Sequence variants of a minibinder against toxin CcdB

The target is toxin CcdB from Gammaproteobacteria: MAQFDVYRNPSSKTNKAYPFLVDVQNSVIDQLATRLVVPLTKNKTKNSLYMKNLTPEIELEGETYLFLTQQLSSIPDDVLKDCIGSLAQSRELLIDAIDFAITGL

The starting design is a 66-residue minibinder: SNLSPATAIRLSTIIATLVLRAQRVKKPKVVEAAERVAREAAKAIKNGESPERIVALLREIRRILN

Computed backbone of the complex, before any changes:
Amino acid sequence: MAQFDVYRNPSSKTNKAYPFLVDVQNSVIDQLATRLVVPLTKNKTKNSLYMKNLTPEIELEGETYLFLTQQLSSIPDDVLKDCIGSLAQSRELLIDAIDFAITGL
Amino acid sequence: SNLSPATAIRLSTIIATLVLRAQRVKKPKVVEAAERVAREAAKAIKNGESPERIVALLREIRRILN
């Protein structure tokens, strides 16, 4: 389990709206029983420039998704089982969005 | 244990968020210091130590990161 690994959302109640969860937790604190995750959604909505910095678009298996930074949350680590890939090549983009969400003044 | 499950989740989320801030820091010694305290805070949560001690460790991380 590595930072920016992508998992299928295991919740049958939310996985239609949010098919994937991105693990954004730094490995320094992997001993915690929770993981910090950000959901992905299919990009169906047109933009504002403000939203591009906070909710960047990413490519996953040839499809475009939105990284919904404001919906970051902690979930139990034992529910993350179906890793389908990694967004580590986009780490600068994702770290910038998270930093904007945390520091957003 | 001095730590309720709900409080443990909230403190874990705060630690994880602070460590994400450290990933933008370009001073290796500052990052190393913040990560050391973060490991200590994560261990304190895992061991069910007092919220007061864990909050003190979180404040130390914030001070290290400015």

All structures and binding effects are computed rather than measured, and may be mistaken.

Round 1 makes the change Leu20→Ile in the binder's first helix, where leucine rests against target Val24 and Ile98. The variant's predicted engagement with the target intensifies, and it becomes the template, the design on which further changes are made. Isoleucine meets the same two residues, so its branching may simply suit this hydrophobic patch better.

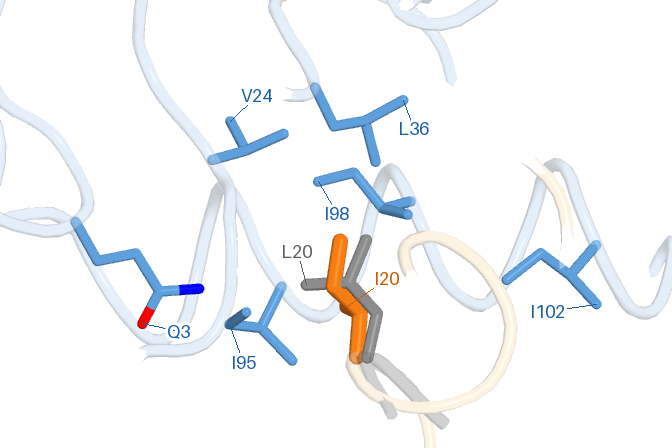
Leu20→Ile is shown near target Val24, Ile98 and Ile102, with the old side chain gray, the new one orange and target residues blue. Here and below, any dashes link polar atoms that lie close in one sampled model; only those that persist from model to model count as bonds in the text.

Round 2 tests Arg24→Met in the first helix, where arginine lies against target Ile95 and Asp99 and forms salt bridges with Asp96 and Asp99. The variant is predicted to be affinity-lowering and is set aside. Methionine retains the packing but neither salt bridge, suggesting that this acidic patch favors a positive charge.

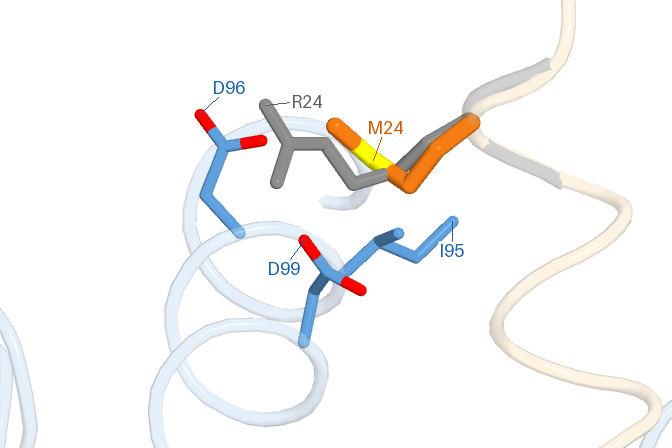
Arg24→Met is shown with target Ile95, Asp96 and Asp99.

Round 3 combines Arg39→Met and Ala42→Leu in the second helix. The arginine contacts target Val28, and the alanine sits among target Ile29, Gln31 and Leu32. Upon these changes, the complex is expected to form far less readily, and the template stands. Met39 keeps Val28, but Leu42 loses Gln31, and binder Ile15 and Ile45 part from target Ile29 and Leu32, respectively. The larger leucine may wedge the surfaces apart, although the two changes cannot be separated.

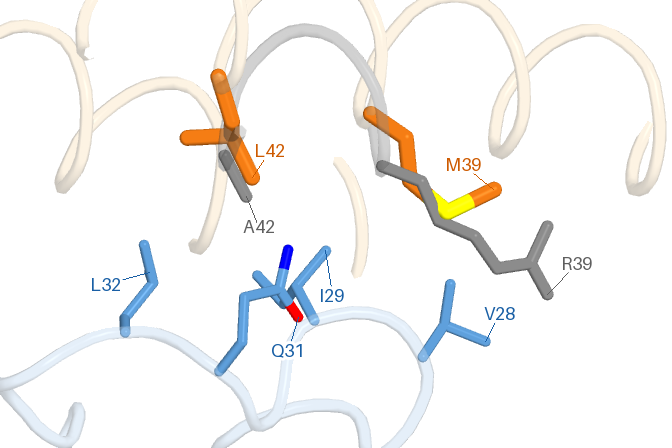
Arg39→Met and Ala42→Leu are shown with target Val28, Ile29, Gln31 and Leu32.

Round 4 pairs Ile20→Phe with Arg21→Leu. The isoleucine contacts target Val24 and Ile98, while the arginine lies against target Ile102 and forms a salt bridge with Asp99. Modelled engagement fades sharply, and neither change is kept. The binder cannot be placed reliably, so crowding by the ring and loss of the charge remain only possible causes.

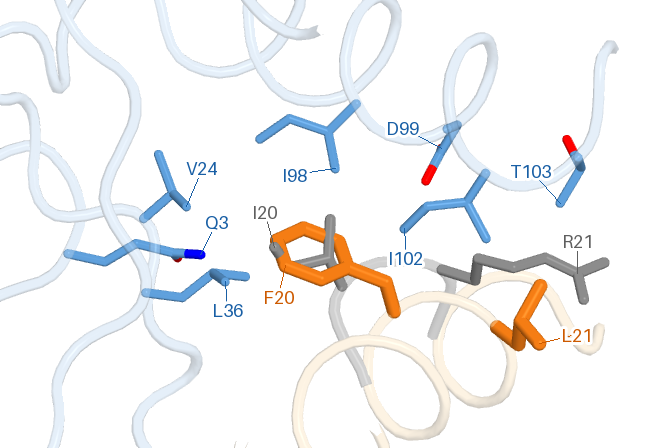
Ile20→Phe and Arg21→Leu are shown with target Val24, Ile98, Asp99 and Ile102.

Round 5 introduces Ile15→Leu in the first helix and Lys43→Ser in the second. The isoleucine rests on target Ile29, and the lysine only grazes target Gln31. The variant is computed to be affinity-enhancing and becomes the template. Both new residues keep those contacts, and binder Val19 gains packing against Ile29. The hydrophobic side chains may settle better around this target loop, but neither change can be credited alone.

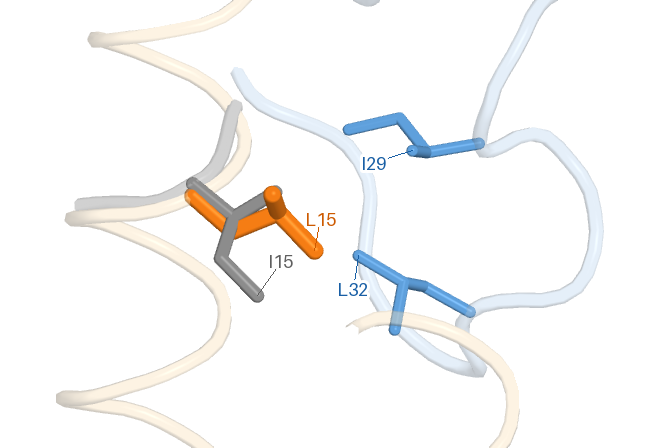
Ile15→Leu is shown with target Ile29 and Leu32.

Round 6 makes Ser12→Thr and Ala16→Val in the first helix. The serine brushes target Leu32 and Thr34, and the alanine meets Leu36 on a target strand. With both changes, the complex is predicted to form much less readily, so the template is retained. No dependable binding arrangement emerges. Both replacements are larger and beta-branched, which could crowd the interface or weaken the helix.

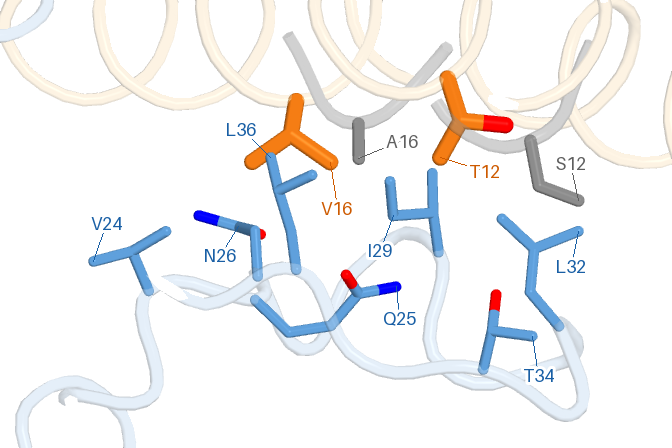
Ser12→Thr and Ala16→Val are shown with target Ile29, Leu32, Thr34 and Leu36.

Round 7 tests Gln23→Met in the first helix, where glutamine hydrogen-bonds to target Gln3 and lies against Asn26 and Ile95. Predicted engagement falls steeply, and the change is dropped. Methionine touches Gln3 and Ile95 but loses the hydrogen bond and the Asn26 contact. This partly polar site appears to need the amide more than a nonpolar chain of similar length.

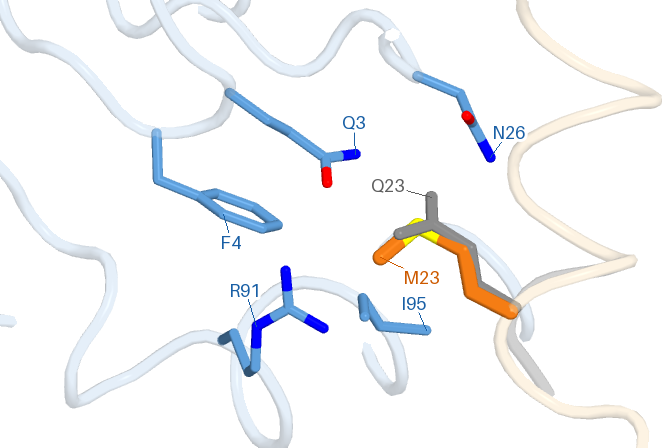
Gln23→Met is shown with target Gln3, Asn26 and Ile95.

Round 8 makes Ala16→Gly, removing the methyl group that meets target Leu36. The variant is predicted to be affinity-enhancing and becomes the template. Glycine only skims target Ile29 and Leu36, so the contacts do not explain the gain. A closer approach of the helix might offset glycine's usual cost to helical stability.

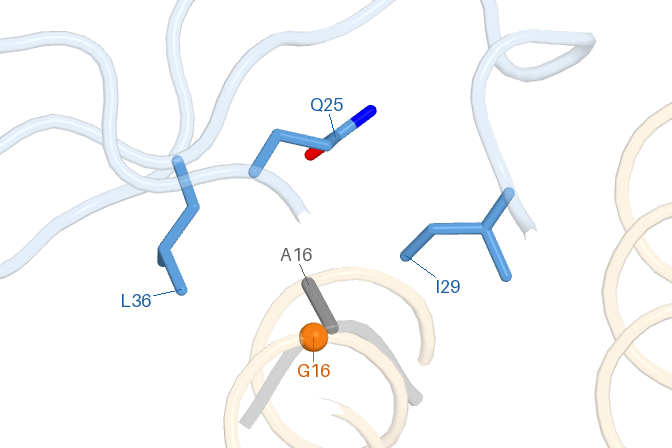
Ala16→Gly is shown with target Gln25, Ile29 and Leu36.

Round 9 combines Arg21→Leu with Ala38→Glu. In this template the arginine contacts target Ile102 and Thr103, while the alanine, in the second helix, lightly touches target Val28 and Ile29. Upon these changes, the modelled complex forms far less readily, and both are discarded. The binder's placement is uncertain. A carboxylate beside nonpolar loop residues may be costly, as may the loss of arginine's reach and charge.

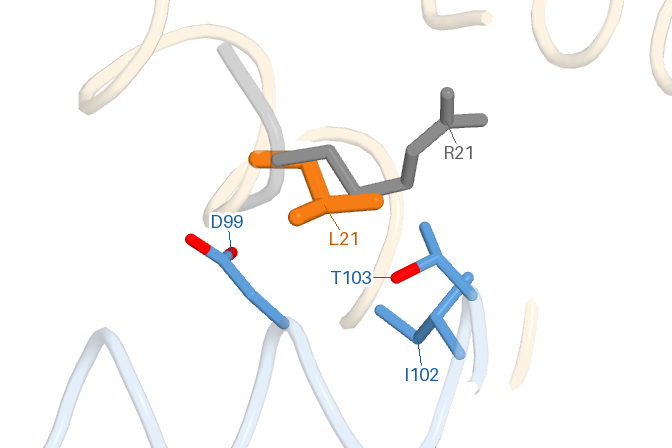
Arg21→Leu is shown with target Asp99, Ile102 and Thr103.

Round 10 introduces Ile9→His and Thr13→Ser in the first helix. The isoleucine grazes target Ser74, a strand residue to which the threonine hydrogen-bonds. Engagement is expected to fade, and the template stands. His9 rests on Ser74 and bonds to its backbone, while Ser13 loses the original hydrogen bond and only brushes target Leu36 and Ser74. The new bond may not compensate for the old, though neither change is tested alone.

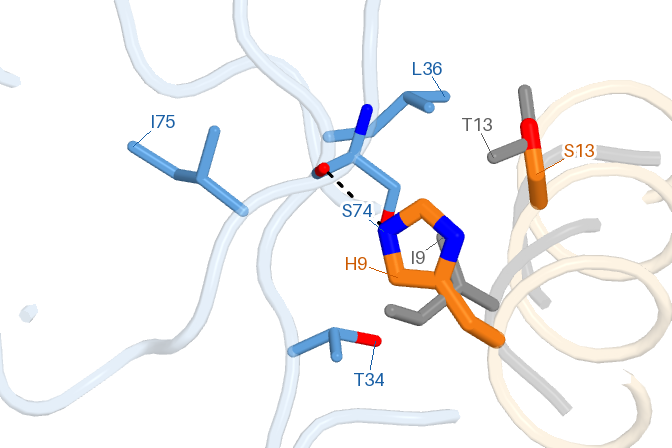
Ile9→His and Thr13→Ser are shown with target Leu36 and Ser74.

Round 11 tests Ala42→Tyr, at the alanine lying among target Ile29, Gln31 and Leu32. The variant is computed to be strongly affinity-lowering and is not kept. It yields no trustworthy bound structure, plausibly because the loop leaves room for a methyl group but not for a ring.

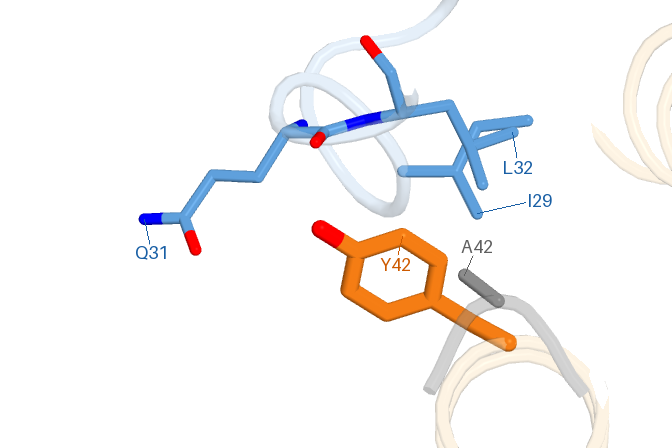
Ala42→Tyr is shown with target Ile29, Gln31 and Leu32.

Round 12 makes Gln23→Thr, replacing the glutamine that bonds to target Gln3 and contacts Asn26 and Ile95. The complex is predicted to form less readily, so glutamine stays. Threonine makes only faint contact with Asn26. Binder Val19 also loses its backbone hydrogen bond with target Asn26 and its packing against Val28, and binder Arg21 leaves target Thr103. Polarity without sufficient length seems inadequate here.

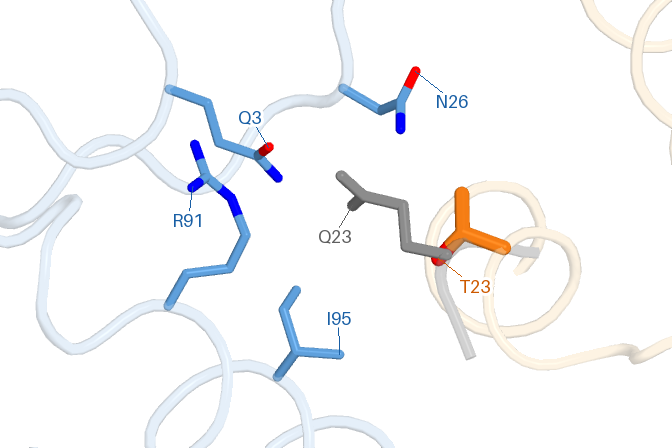
Gln23→Thr is shown with target Gln3, Asn26 and Ile95.

Round 13 pairs Ala22→Ile with Arg24→Lys. The alanine has no consistent target contact, while the arginine lies against target Ile95 and Asp99 and forms a salt bridge with Asp96. Predicted engagement intensifies, and both changes enter the template. Lysine preserves the packing and the salt bridge, Ile22 grazes target Asn26, and binder Ile20 loses target Val24. The retained charge probably makes lysine acceptable, but the contacts neither explain the gain nor assign it to one change.

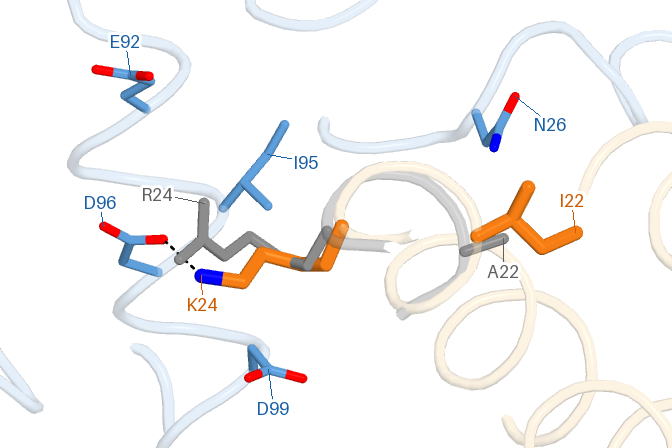
Ala22→Ile and Arg24→Lys are shown with target Asn26, Ile95, Asp96 and Asp99.

Round 14 tests Gly16→Arg, where glycine skims target Ile29 and Leu36. The variant is modelled as strongly affinity-lowering and is set aside. Arginine hydrogen-bonds to target Gln25 and Thr34 and presses against Gln25, Ile29 and Leu36. However, binder Thr13, Thr17 and Arg21 lose their respective contacts with target Ser74, Leu72 and Ile102. The long side chain probably displaces the helix, costing more than its own contacts provide.

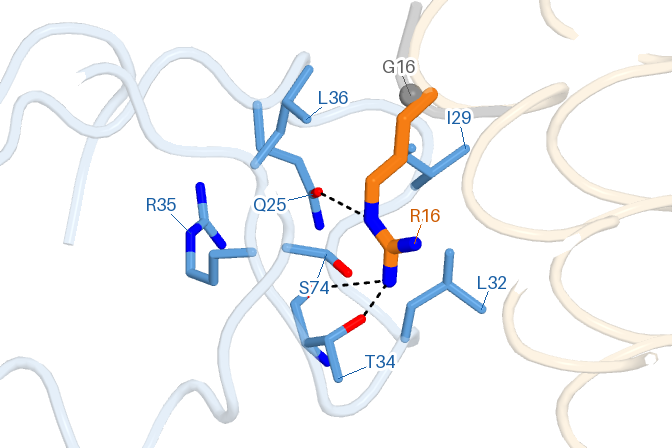
Gly16→Arg is shown with target Gln25, Ile29, Thr34 and Leu36.

Round 15 makes Ala42→Phe, again at the alanine facing target Ile29, Gln31 and Leu32. Upon this change, the complex is expected to form far less readily, and alanine is retained. No reliable placement is found. Phenylalanine lacks tyrosine's hydroxyl yet fares similarly, which points to bulk as the difficulty.

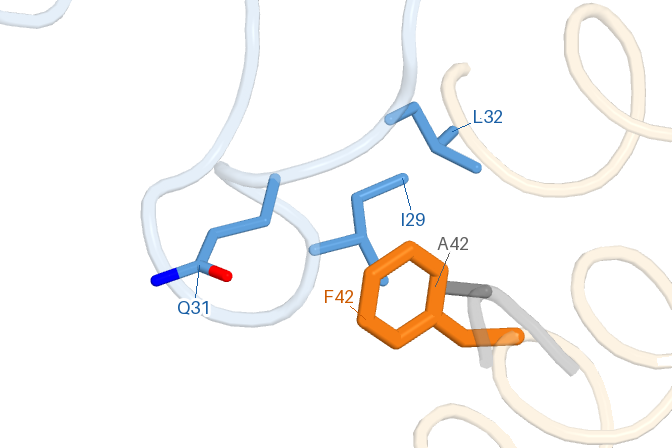
Ala42→Phe is shown with target Ile29, Gln31 and Leu32.

Round 16 combines Gly16→Pro with Arg21→Lys. The glycine lightly touches target Ile29 and Leu36, and the arginine rests on target Ile102. Computed engagement fades sharply, and the template stands. The bound arrangement is too uncertain to assign contacts. Proline interrupts helical hydrogen bonding and is a plausible cause, but a contribution from lysine cannot be excluded.

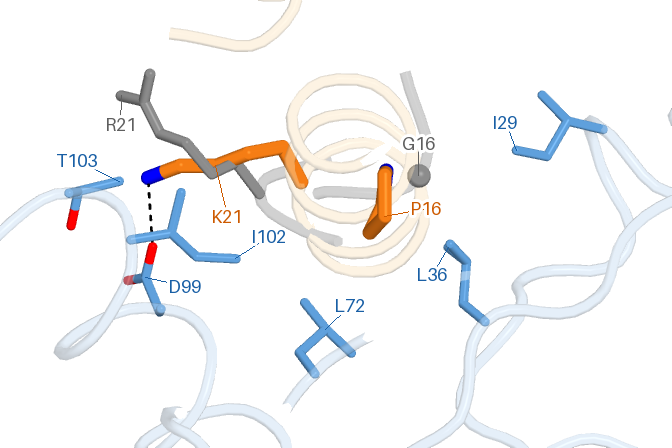
Gly16→Pro and Arg21→Lys are shown with target Ile29, Leu36 and Ile102.

The best design overall is the template from round 13, which is predicted to bind far better than the starting design. It carries Ile15→Leu, Ala16→Gly, Leu20→Ile, Ala22→Ile, Arg24→Lys and Lys43→Ser.

Its sequence is: SNLSPATAIRLSTILGTLVIRIQKVKKPKVVEAAERVAREAASAIKNGESPERIVALLREIRRILN

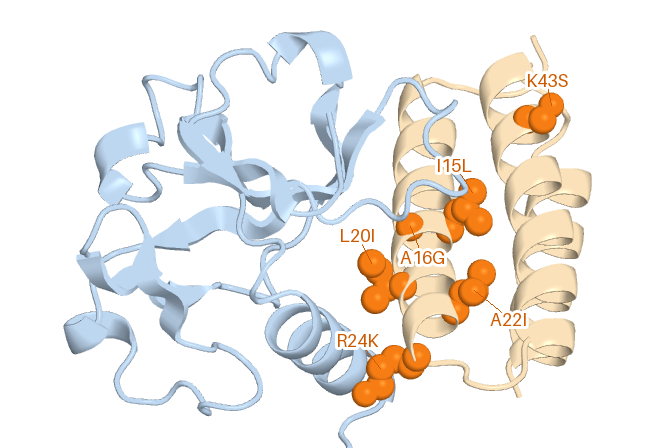
The final complex is shown with the target pale blue, the binder pale orange and the side chains that differ from the start as orange spheres.

The predictions favor a binder whose first helix covers the target's hydrophobic surface with moderately sized side chains: Leu15 and Val19 on target Ile29, Thr17 on Leu72 and Ile102, and Ile20 on Ile98. Around these, they favor threonine at binder position 13 to bond with target Ser74, glutamine at 23 to reach target Gln3, and a positive charge at 24 beside target Asp96. Binder Arg21, against target Ile102, appears worth keeping, although it is only ever replaced alongside another change. In the second helix, Glu35, Arg39, Ala42 and Ile45 hold the target loop from Val28 to Leu32.

The predictions also favor very small residues at two binder positions, glycine at 16 and alanine at 42. They argue against bulk at either site, against a nonpolar or shorter side chain at 23, against a neutral one at 24, and against gaining local contacts at the expense of those along the rest of the helix.